# Substitutions in a minibinder against a Terrabacteria antitoxin

The target is an antitoxin from the Terrabacteria group.

Target sequence: MIIKNYSYARQNLKALMTKVNDDSDMVTVTSTDDKNVVIMSESDYNSMMETLYLQQNPNNAEHLAQSIADLERGKTITKDIDV

Starting binder sequence: GRPLAPGRVRVTVNLRLPRADIPGVDKVAFPVPVESAHGRRILILAVRKDDLVAPDDPAFDEMFRRALERHYPRLVRRARR

Backbone model:
Amino acid sequence: MIIKNYSYARQNLKALMTKVNDDSDMVTVTSTDDKNVVIMSESDYNSMMETLYLQQNPNNAEHLAQSIADLERGKTITKDIDV
Amino acid sequence: GRPLAPGRVRVTVNLRLPRADIPGVDKVAFPVPVESAHGRRILILAVRKDDLVAPDDPAFDEMFRRALERHYPRLVRRARR
């Protein structure tokens, strides 16, 4: 999470847009009146919203929890894939 | 391990992906550590259950590539450089 004040964000908006898109990072823009916002890429927003939608279904949430547990226990394979 | 060339990603996937027979659910979500020449991230991928195949299935690489390109297109572009 990158934190920048309003004046910086106003002057550097294009660079911040490039940063969040290139690095899949987020920027918190602060203001003196505590009306803070987060800048993220549209792609990351859509992925996060889809994940939240899937987690609201108890069957998906259970399968995701099982998948995380299997990952942590090393019940995995590693592959190289052409992209 | 070995360094990755541009255009390749190294993925760590569960030996058994979530079953696609979940009633009332069109997609399944699972975590995937992904490594490229430019860094490593843990992603959450959502795949249509009708498209889901096991990691040892010959169709897995294409299924994974399509899901990755759909949900993380910038990561794919960066990995190709």

Every structure and outcome here is computed, and none is measured.

1. What happens to binding if we go with H71R and R74A in the starting binder? It is predicted to improve. In helix 1, H71 offers only a backbone hydrogen bond to target S47. Arginine keeps that bond and adds a salt bridge to target E50 and a hydrogen bond to T51. In helix 2, A74 gives up the old arginine's hydrogen bonds to target N21 and S41. The new charge pair plausibly outweighs that loss, though the effects are not separated. This variant becomes the template, the design on which further substitutions are made.

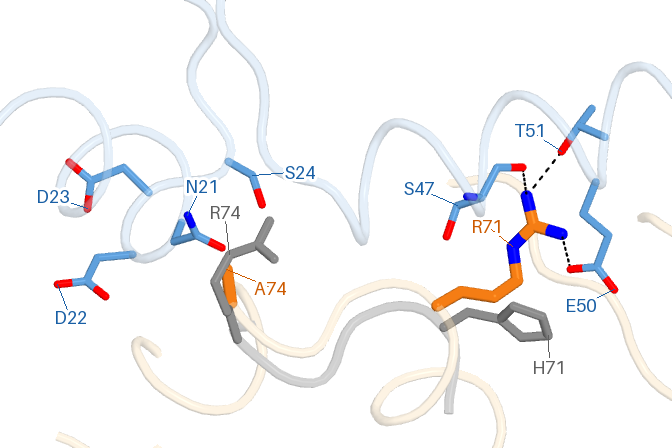
H71R and R74A, with old side chains in gray, new ones in orange, and target residues including N21, S47, E50 and T51 in blue. Throughout, dashed lines are the polar contacts of just the one model drawn; a bond that most other predictions lack is treated as absent in the text.

2. For the V76F variant, in which direction does binding move, if at all? Sharply downward, by prediction, so the template stays. In helix 2, V76 only grazes target V83. With phenylalanine, the complex cannot be modelled reliably, so there are no new contacts to read. The ring may be too bulky for the space.

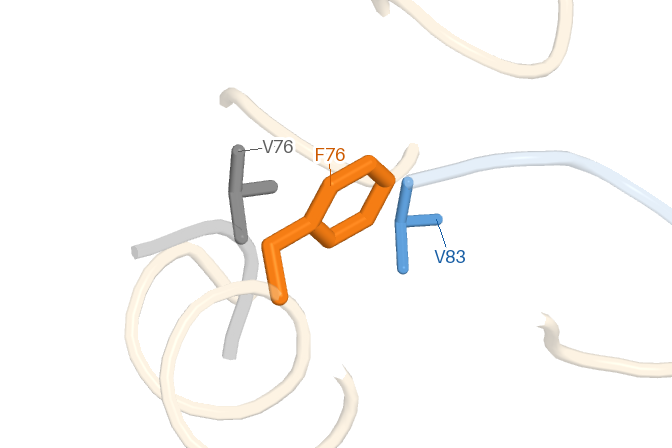
V76F beside target V83.

3. Suppose T12N and I22T are introduced: what happens to binding? It is expected to weaken, and neither is kept. In strand 1, N12 lies against target T76 and hydrogen-bonds to T78, just as threonine does. At loop position 22, threonine still meets target N59 but loses isoleucine's contact with H63. That smaller, more polar side chain is the more visible suspect.

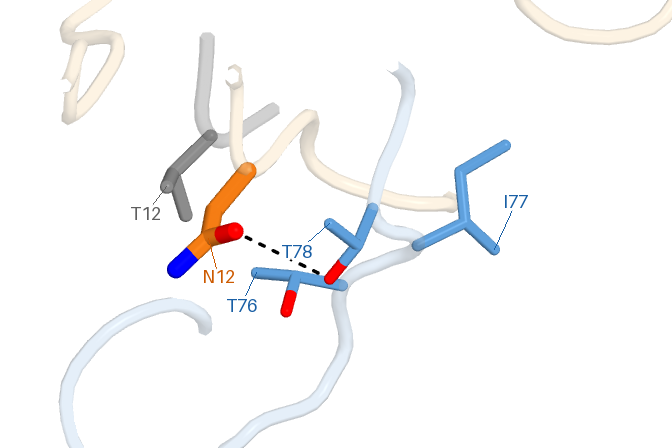
T12N beside target T76, I77 and T78.

4. Judge the variant with R8E, V25L and R77A: does binding drop? Yes, predicted binding drops, and the template stands. In strand 1, R8 forms a salt bridge with target D82, whereas glutamate puts like charges together. In a loop, L25 keeps valine's contact with target N60 but loses N57, and A77 in helix 2 forfeits a hydrogen bond to the backbone of target N21. Repulsion probably contributes, although all three substitutions remove something.

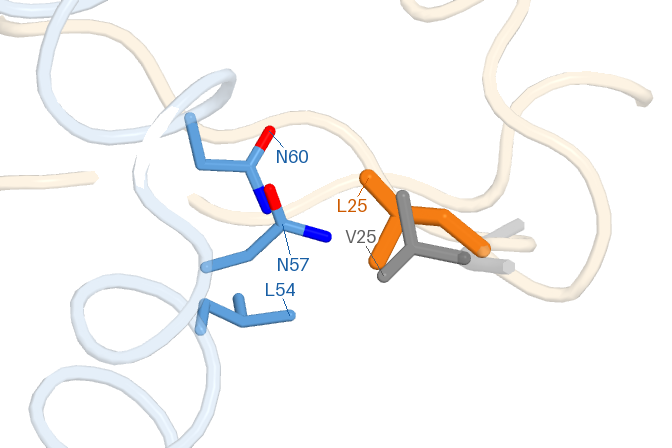
V25L near target L54, N57 and N60.

5. What happens to binding with V9I, L15S, P31A and P33K? The prediction improves, and all four enter the template. I9 preserves strand 1's backbone pairing with target I81. In the following loop, S15 keeps leucine's backbone pairing with target K75 and adds a side-chain hydrogen bond to that backbone. In strand 2, A31 gains a backbone hydrogen bond to target S67, while positions 31 and 33 largely let go of target L71. Proline has no amide hydrogen to donate, so replacing P31 may help by supplying one.

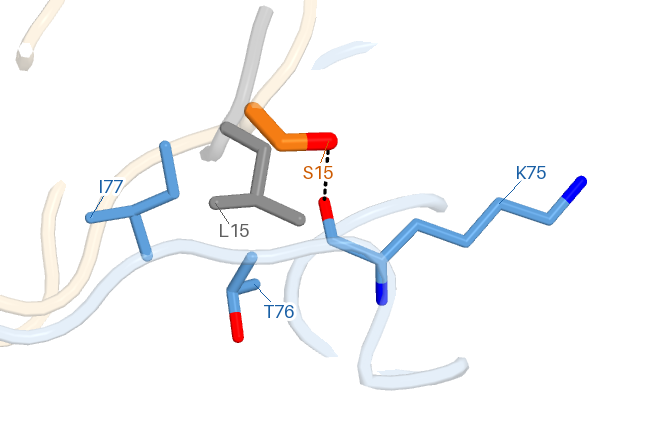
L15S alongside target K75, T76 and I77.

6. For T12A, A37V and Y72H together, which way does binding go? Upward, as computed, and this becomes the template. A12 still rests on target T76 but lacks threonine's hydrogen bond to T78. Binder loop positions 37 and 72 make no lasting contact with the target before or after. The contacts do not explain this gain.

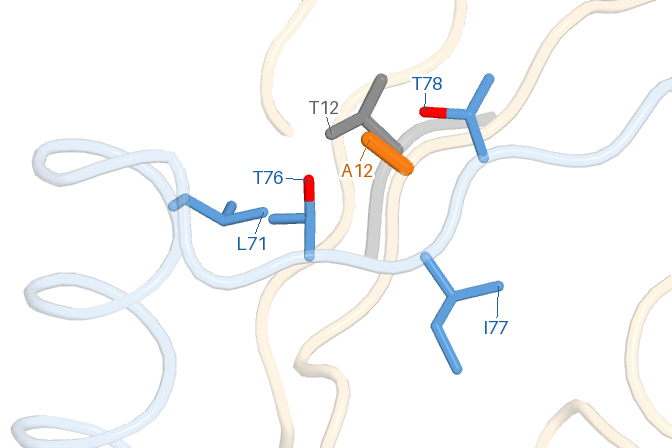
T12A with target L71, T76, I77 and T78.

7. Suppose the binder takes V11A, V28L, R71Y and R80Y: how does binding respond? It is predicted to weaken greatly, so none is kept. A11 retains strand 1's backbone pairing but loses valine's packing against target K79 and I81. Y71 can hydrogen-bond to target E50, but the salt bridge and the bond to T51 disappear. In helix 2, Y80 loses arginine's hold on target V83, while L28 in strand 2 meets target H63 as before. Losses at several separate sites probably add up.

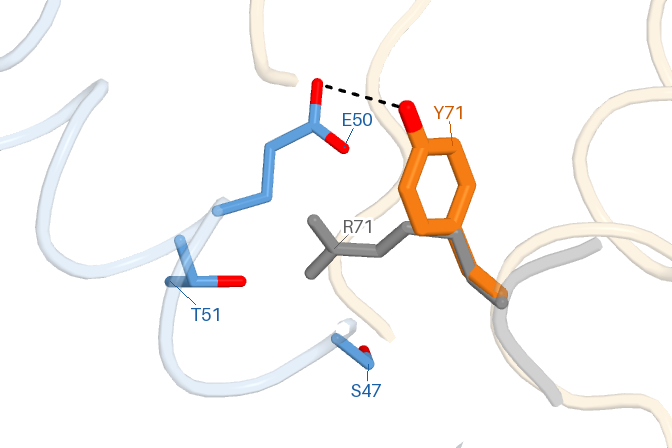
R71Y facing target S47, E50 and T51.

8. Consider A29K, F64Y, R65D and P73E: does binding drop? Yes, steeply in the prediction, and the template is unchanged. In the template, the backbone of A29 in strand 2 bonds to target N60 and H63. In the binder's helices, F64 rests against target I81, R65 bonds to the backbone of target D82, and P73 meets target S43. The variant yields no trustworthy bound structure, so blame cannot be assigned, although an aspartate near target D82 could be repelled.

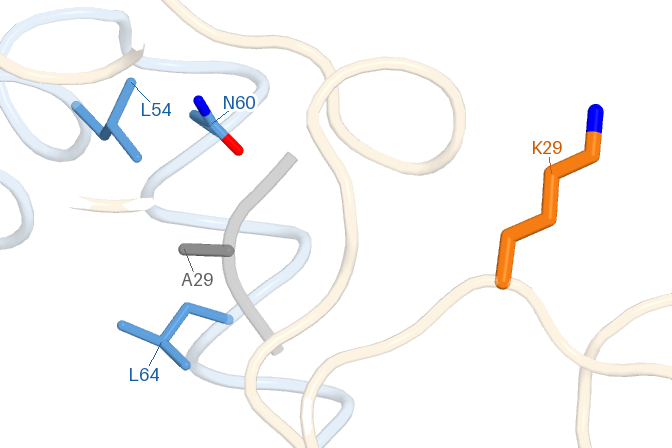
A29K laid onto the earlier design's pose, near target L54, N60 and L64.

9. What happens if we go with F64N alone? Predicted binding gets much weaker, and F64 stays. Its ring, on helix 1, gives target I81 a broad hydrophobic partner, which a small polar asparagine cannot imitate. The variant's placement on the target is uncertain. The phenylalanine evidently matters, perhaps for the binder's own fold as well as for this contact.

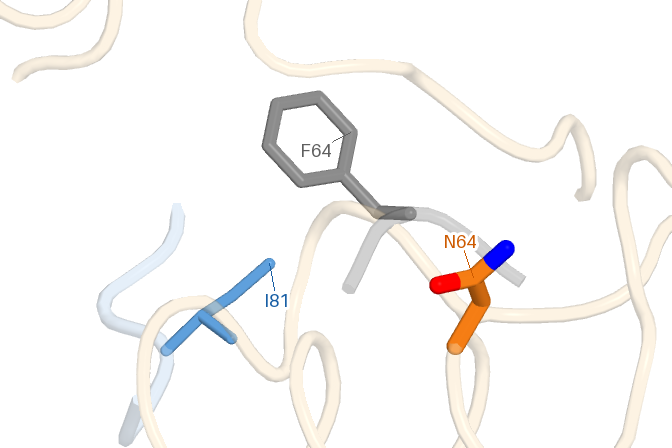
F64N laid onto the earlier design's pose, beside target I81.

10. For A12F, F30E and K33L, what is the direction of any change? Downward: modelled binding deteriorates, and the variant is set aside. F12 covers target T78 as well as T76, and L33, like lysine, only brushes target L71. In strand 2, E30 replaces a ring that hardly meets the target and gains a hydrogen bond to target H63, while binder A29 loses its own bond to that histidine. Added contacts are no guarantee of a gain, and F30 may have been supporting the binder's fold.

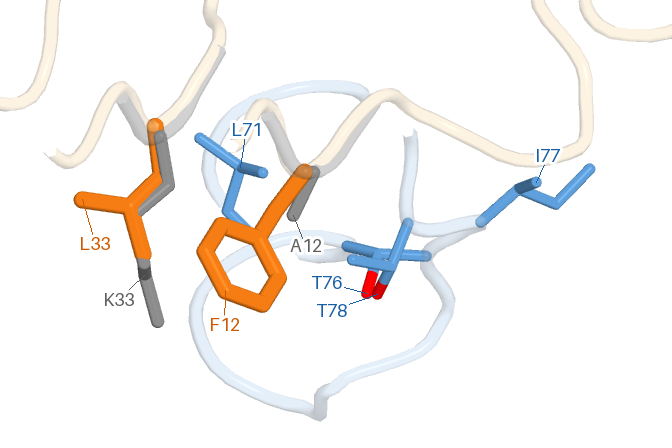
A12F and K33L with target L71, T76, I77 and T78.

11. Suppose R10T, A12I, K27R and R41L are introduced: what becomes of binding? Little change is predicted, and the template stays. In strand 1, T10 exchanges a salt bridge with target D80 for a hydrogen bond and leaves target T78, which binder I12 now reaches. In strand 2, R27 reproduces lysine's contacts, including the salt bridge to target E50. L41 in strand 3 loses only a faint touch on target S24. Modest gains and losses may cancel.

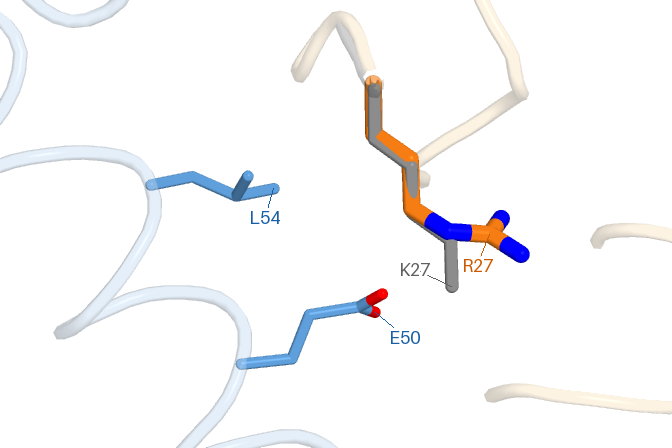
K27R near target E50 and L54.

12. Judge V25L, A31M, P55D and R80M together: does binding drop? Yes, computed binding drops heavily, and none is carried forward. L25 again loses target N57, and M80 still touches target V83 but cannot make arginine's hydrogen bond to its backbone. M31 and loop residue D55 retain their predecessors' contacts. These changes hardly explain so large a fall, though replacing a rigid proline with a charge beside hydrophobic target I77 could be costly.

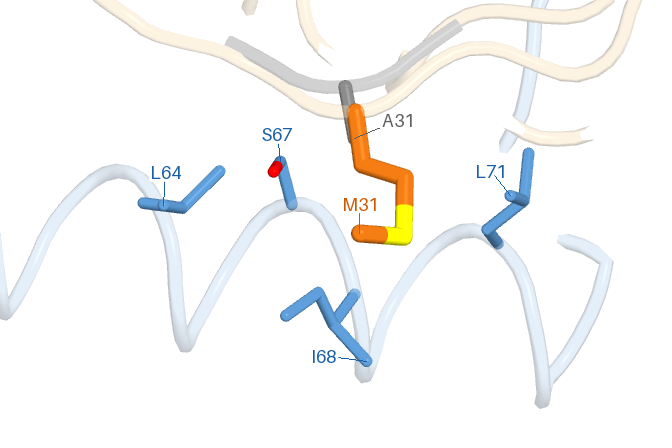
A31M among target L64, S67, I68 and L71.

13. What happens to binding with N14P and R71Q? It gets weaker in the prediction, so the template holds. In strand 1, proline trades asparagine's hydrogen bond to target D70 for packing against S67 and L71. Neutral Q71 only skims the target, losing arginine's salt bridge to E50 and hydrogen bonds to S47 and T51. This fits a preference for positive charge at binder position 71, but the proline may share responsibility.

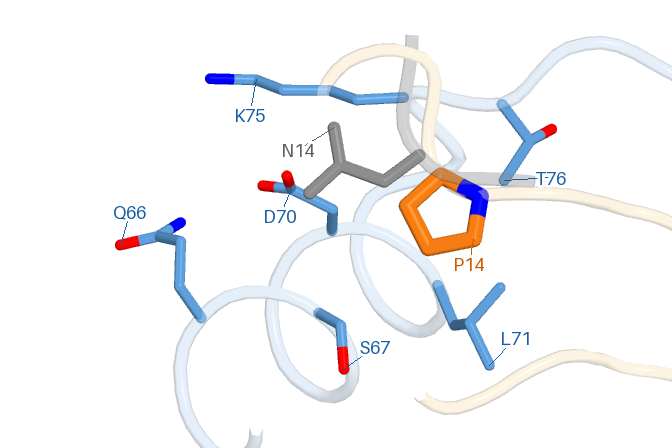
N14P with nearby target residues, including S67, D70 and L71.

14. For the V11Y and A31F variant, which way does binding shift? Downward, by prediction, and both are dropped. Y11 meets target K79 and I81 as valine does, and F31 extends alanine's packing from target I68 to L64 and S67. Nearby, however, binder V28 loses target H63, and binder A29 loses its backbone bonds to target N60 and H63. The larger side chain at 31 may lever strand 2 away from the target helix.

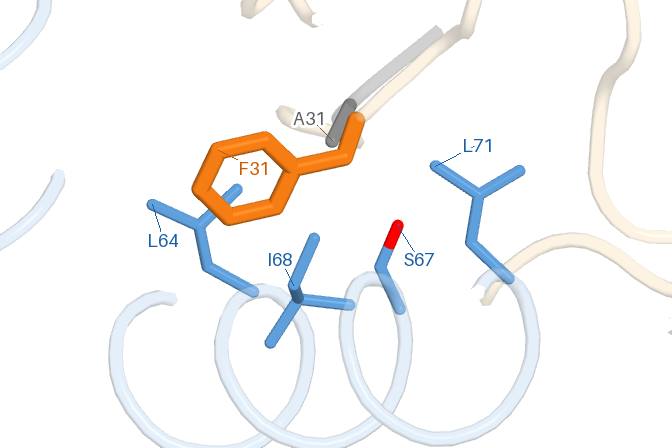
A31F among target L64, S67, I68 and L71.

15. Suppose we introduce G1D, I9V, K27S and I44F: how does binding fare? It is expected to weaken, leaving the template as it is. Binder position 1 remains free of steady contact, and V9 meets target I81 and V83 as isoleucine does. In strand 3, F44 adds target I68 to its contacts with T51 and L64. S27 loses the salt bridge to target E50, the clearest loss, although this trial does not isolate it.

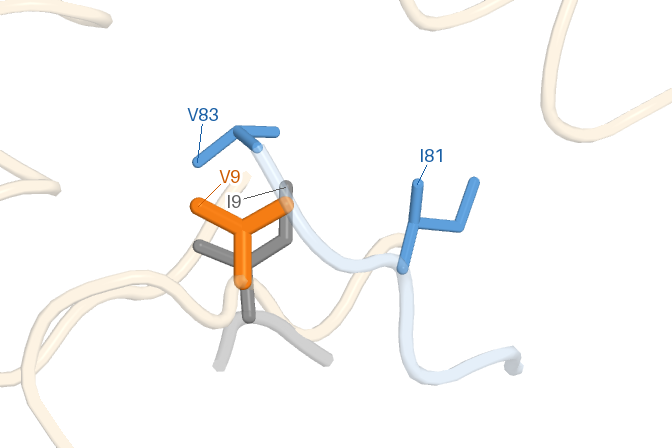
I9V beside target I81 and V83.

16. Judge R71K on its own: does binding drop? No, predicted binding climbs, and K71 joins the template. Lysine preserves arginine's salt bridge to target E50 and its bonds to S47 and T51, and adds a hydrogen bond between its own side chain and that of S47. Elsewhere, binder R41 gains hydrogen bonds to target S24 and a salt bridge to D25. The charge is unchanged, so lysine's more compact tip may simply fit this polar site better.

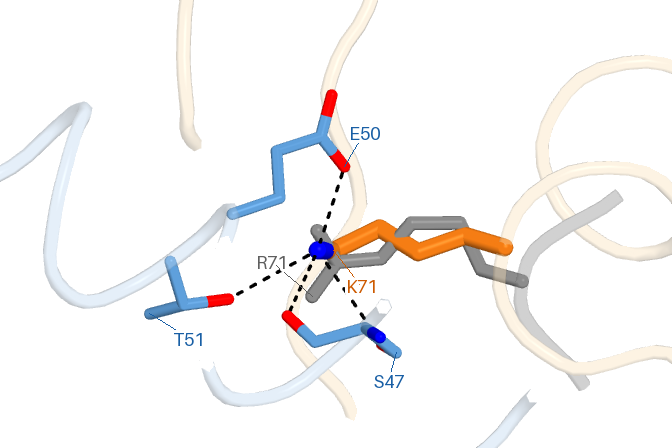
R71K facing target S47, E50 and T51.

17. What happens if we go with G7S, A12R, A29N and F60Q? Modelled binding gets far weaker, and none is kept. Loop residue S7 maintains backbone pairing with target V83, and R12 reaches target L71 as well as T76. N29, however, loses alanine's backbone bonds to target N60 and H63, and Q60 in helix 1 loses phenylalanine's packing against target K79. A displaced strand 2 and the missing ring are both plausible causes.

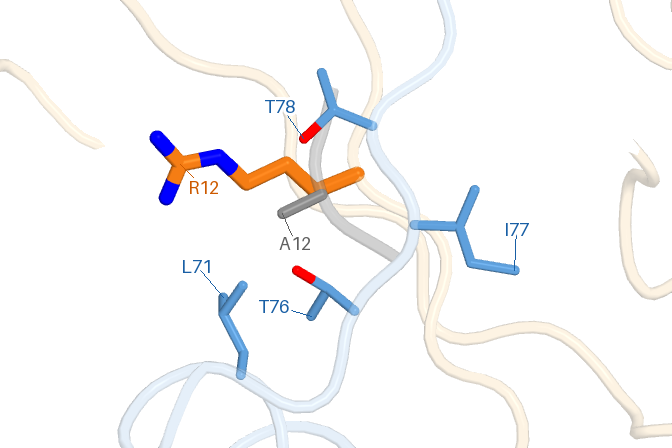
A12R with target L71, T76, I77 and T78.

18. For F64Y, R70G, P73A and R81T, in which direction does binding move? Far downward, as predicted, and the template remains. No dependable bound arrangement emerges, so only the old contacts offer clues. Binder R70 and R81 form salt bridges with target E50 and D23 respectively, which neutral replacements cannot do, and glycine may also loosen helix 1. Packing against target I81 and S43 could suffer too. F64Y also appears in trial 8, but is never tested alone.

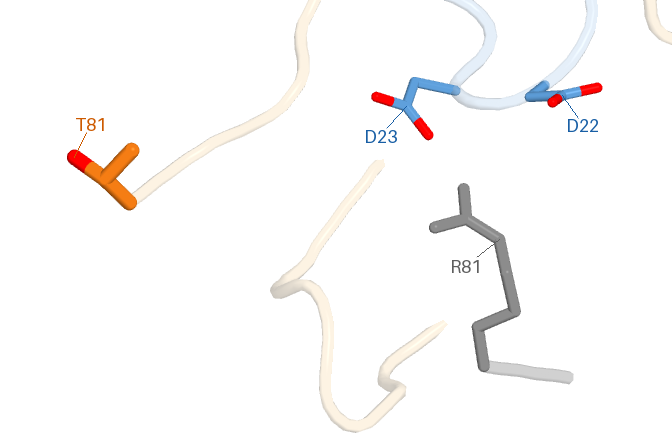
R81T laid onto the earlier design's pose, near target D22 and D23.

19. Suppose N14P, I22P and K27Y are introduced: what happens to binding? It is predicted to weaken, and the variant is not adopted. P14 again gives up the hydrogen bond to target D70. P22 loses isoleucine's contact with target H63 and scarcely reaches N59. Y27 keeps target L54 and N60 but lacks the charge to pair with E50. Each loss echoes an earlier weaker variant, and any of them may contribute.

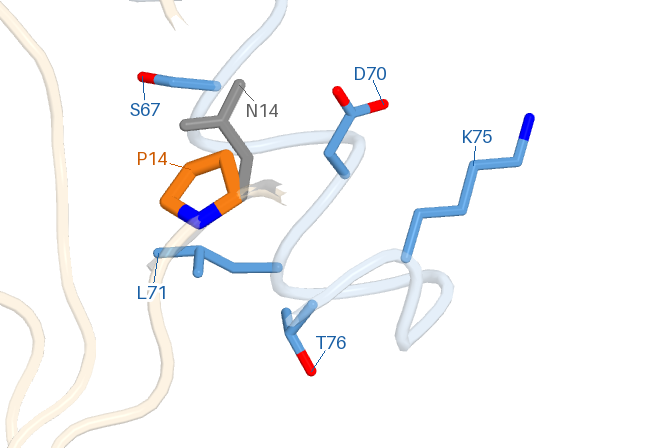
N14P near target S67, D70, L71, K75 and T76.

The best design overall comes from trial 16 and is predicted to bind far better than the start, with a confidently modelled interface. It carries V9I, T12A, L15S, P31A, P33K, A37V, H71K, Y72H and R74A.

Final binder sequence: GRPLAPGRIRVAVNSRLPRADIPGVDKVAFAVKVESVHGRRILILAVRKDDLVAPDDPAFDEMFRRALERKHPALVRRARR

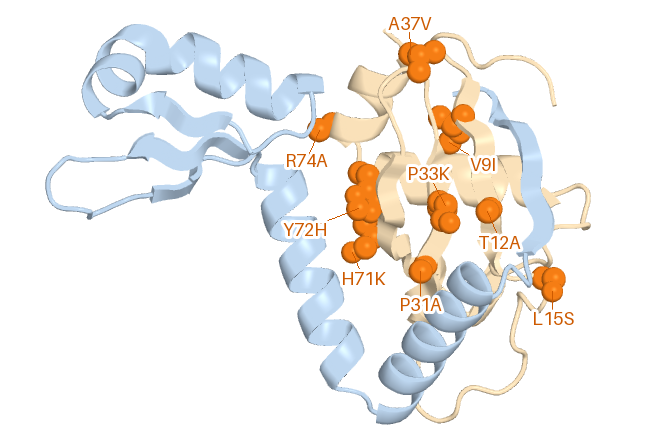
The whole final complex, with the target in pale blue, the binder in pale orange and side chains that differ from the start as orange spheres.

What does this target want from a binder? The predictions favor a strand, spanning binder positions 7 to 15 with its flanking loops, that pairs backbone to backbone with target K75 through V83. Hydrophobic binder residues I9, V11, F60 and F64 cover target K79, I81 and V83, with the most direct evidence for F64. Along the target helix around H63 and S67, the predictions favor hydrophobic I22 and small side chains at binder positions 29 and 31, whose backbones make the hydrogen bonds.

They also favor positive charge opposite the target's acids: lysine at binder position 71 and lysine or arginine at 27 for target E50, and binder R8 for target D82. Binder R80 adds a bond to the end of the target chain. The clearest substitutions to avoid are F64N and V76F, each heavily penalized alone. Combined trials also argue against removing those positive charges, enlarging positions 29 and 31, or placing proline at 14.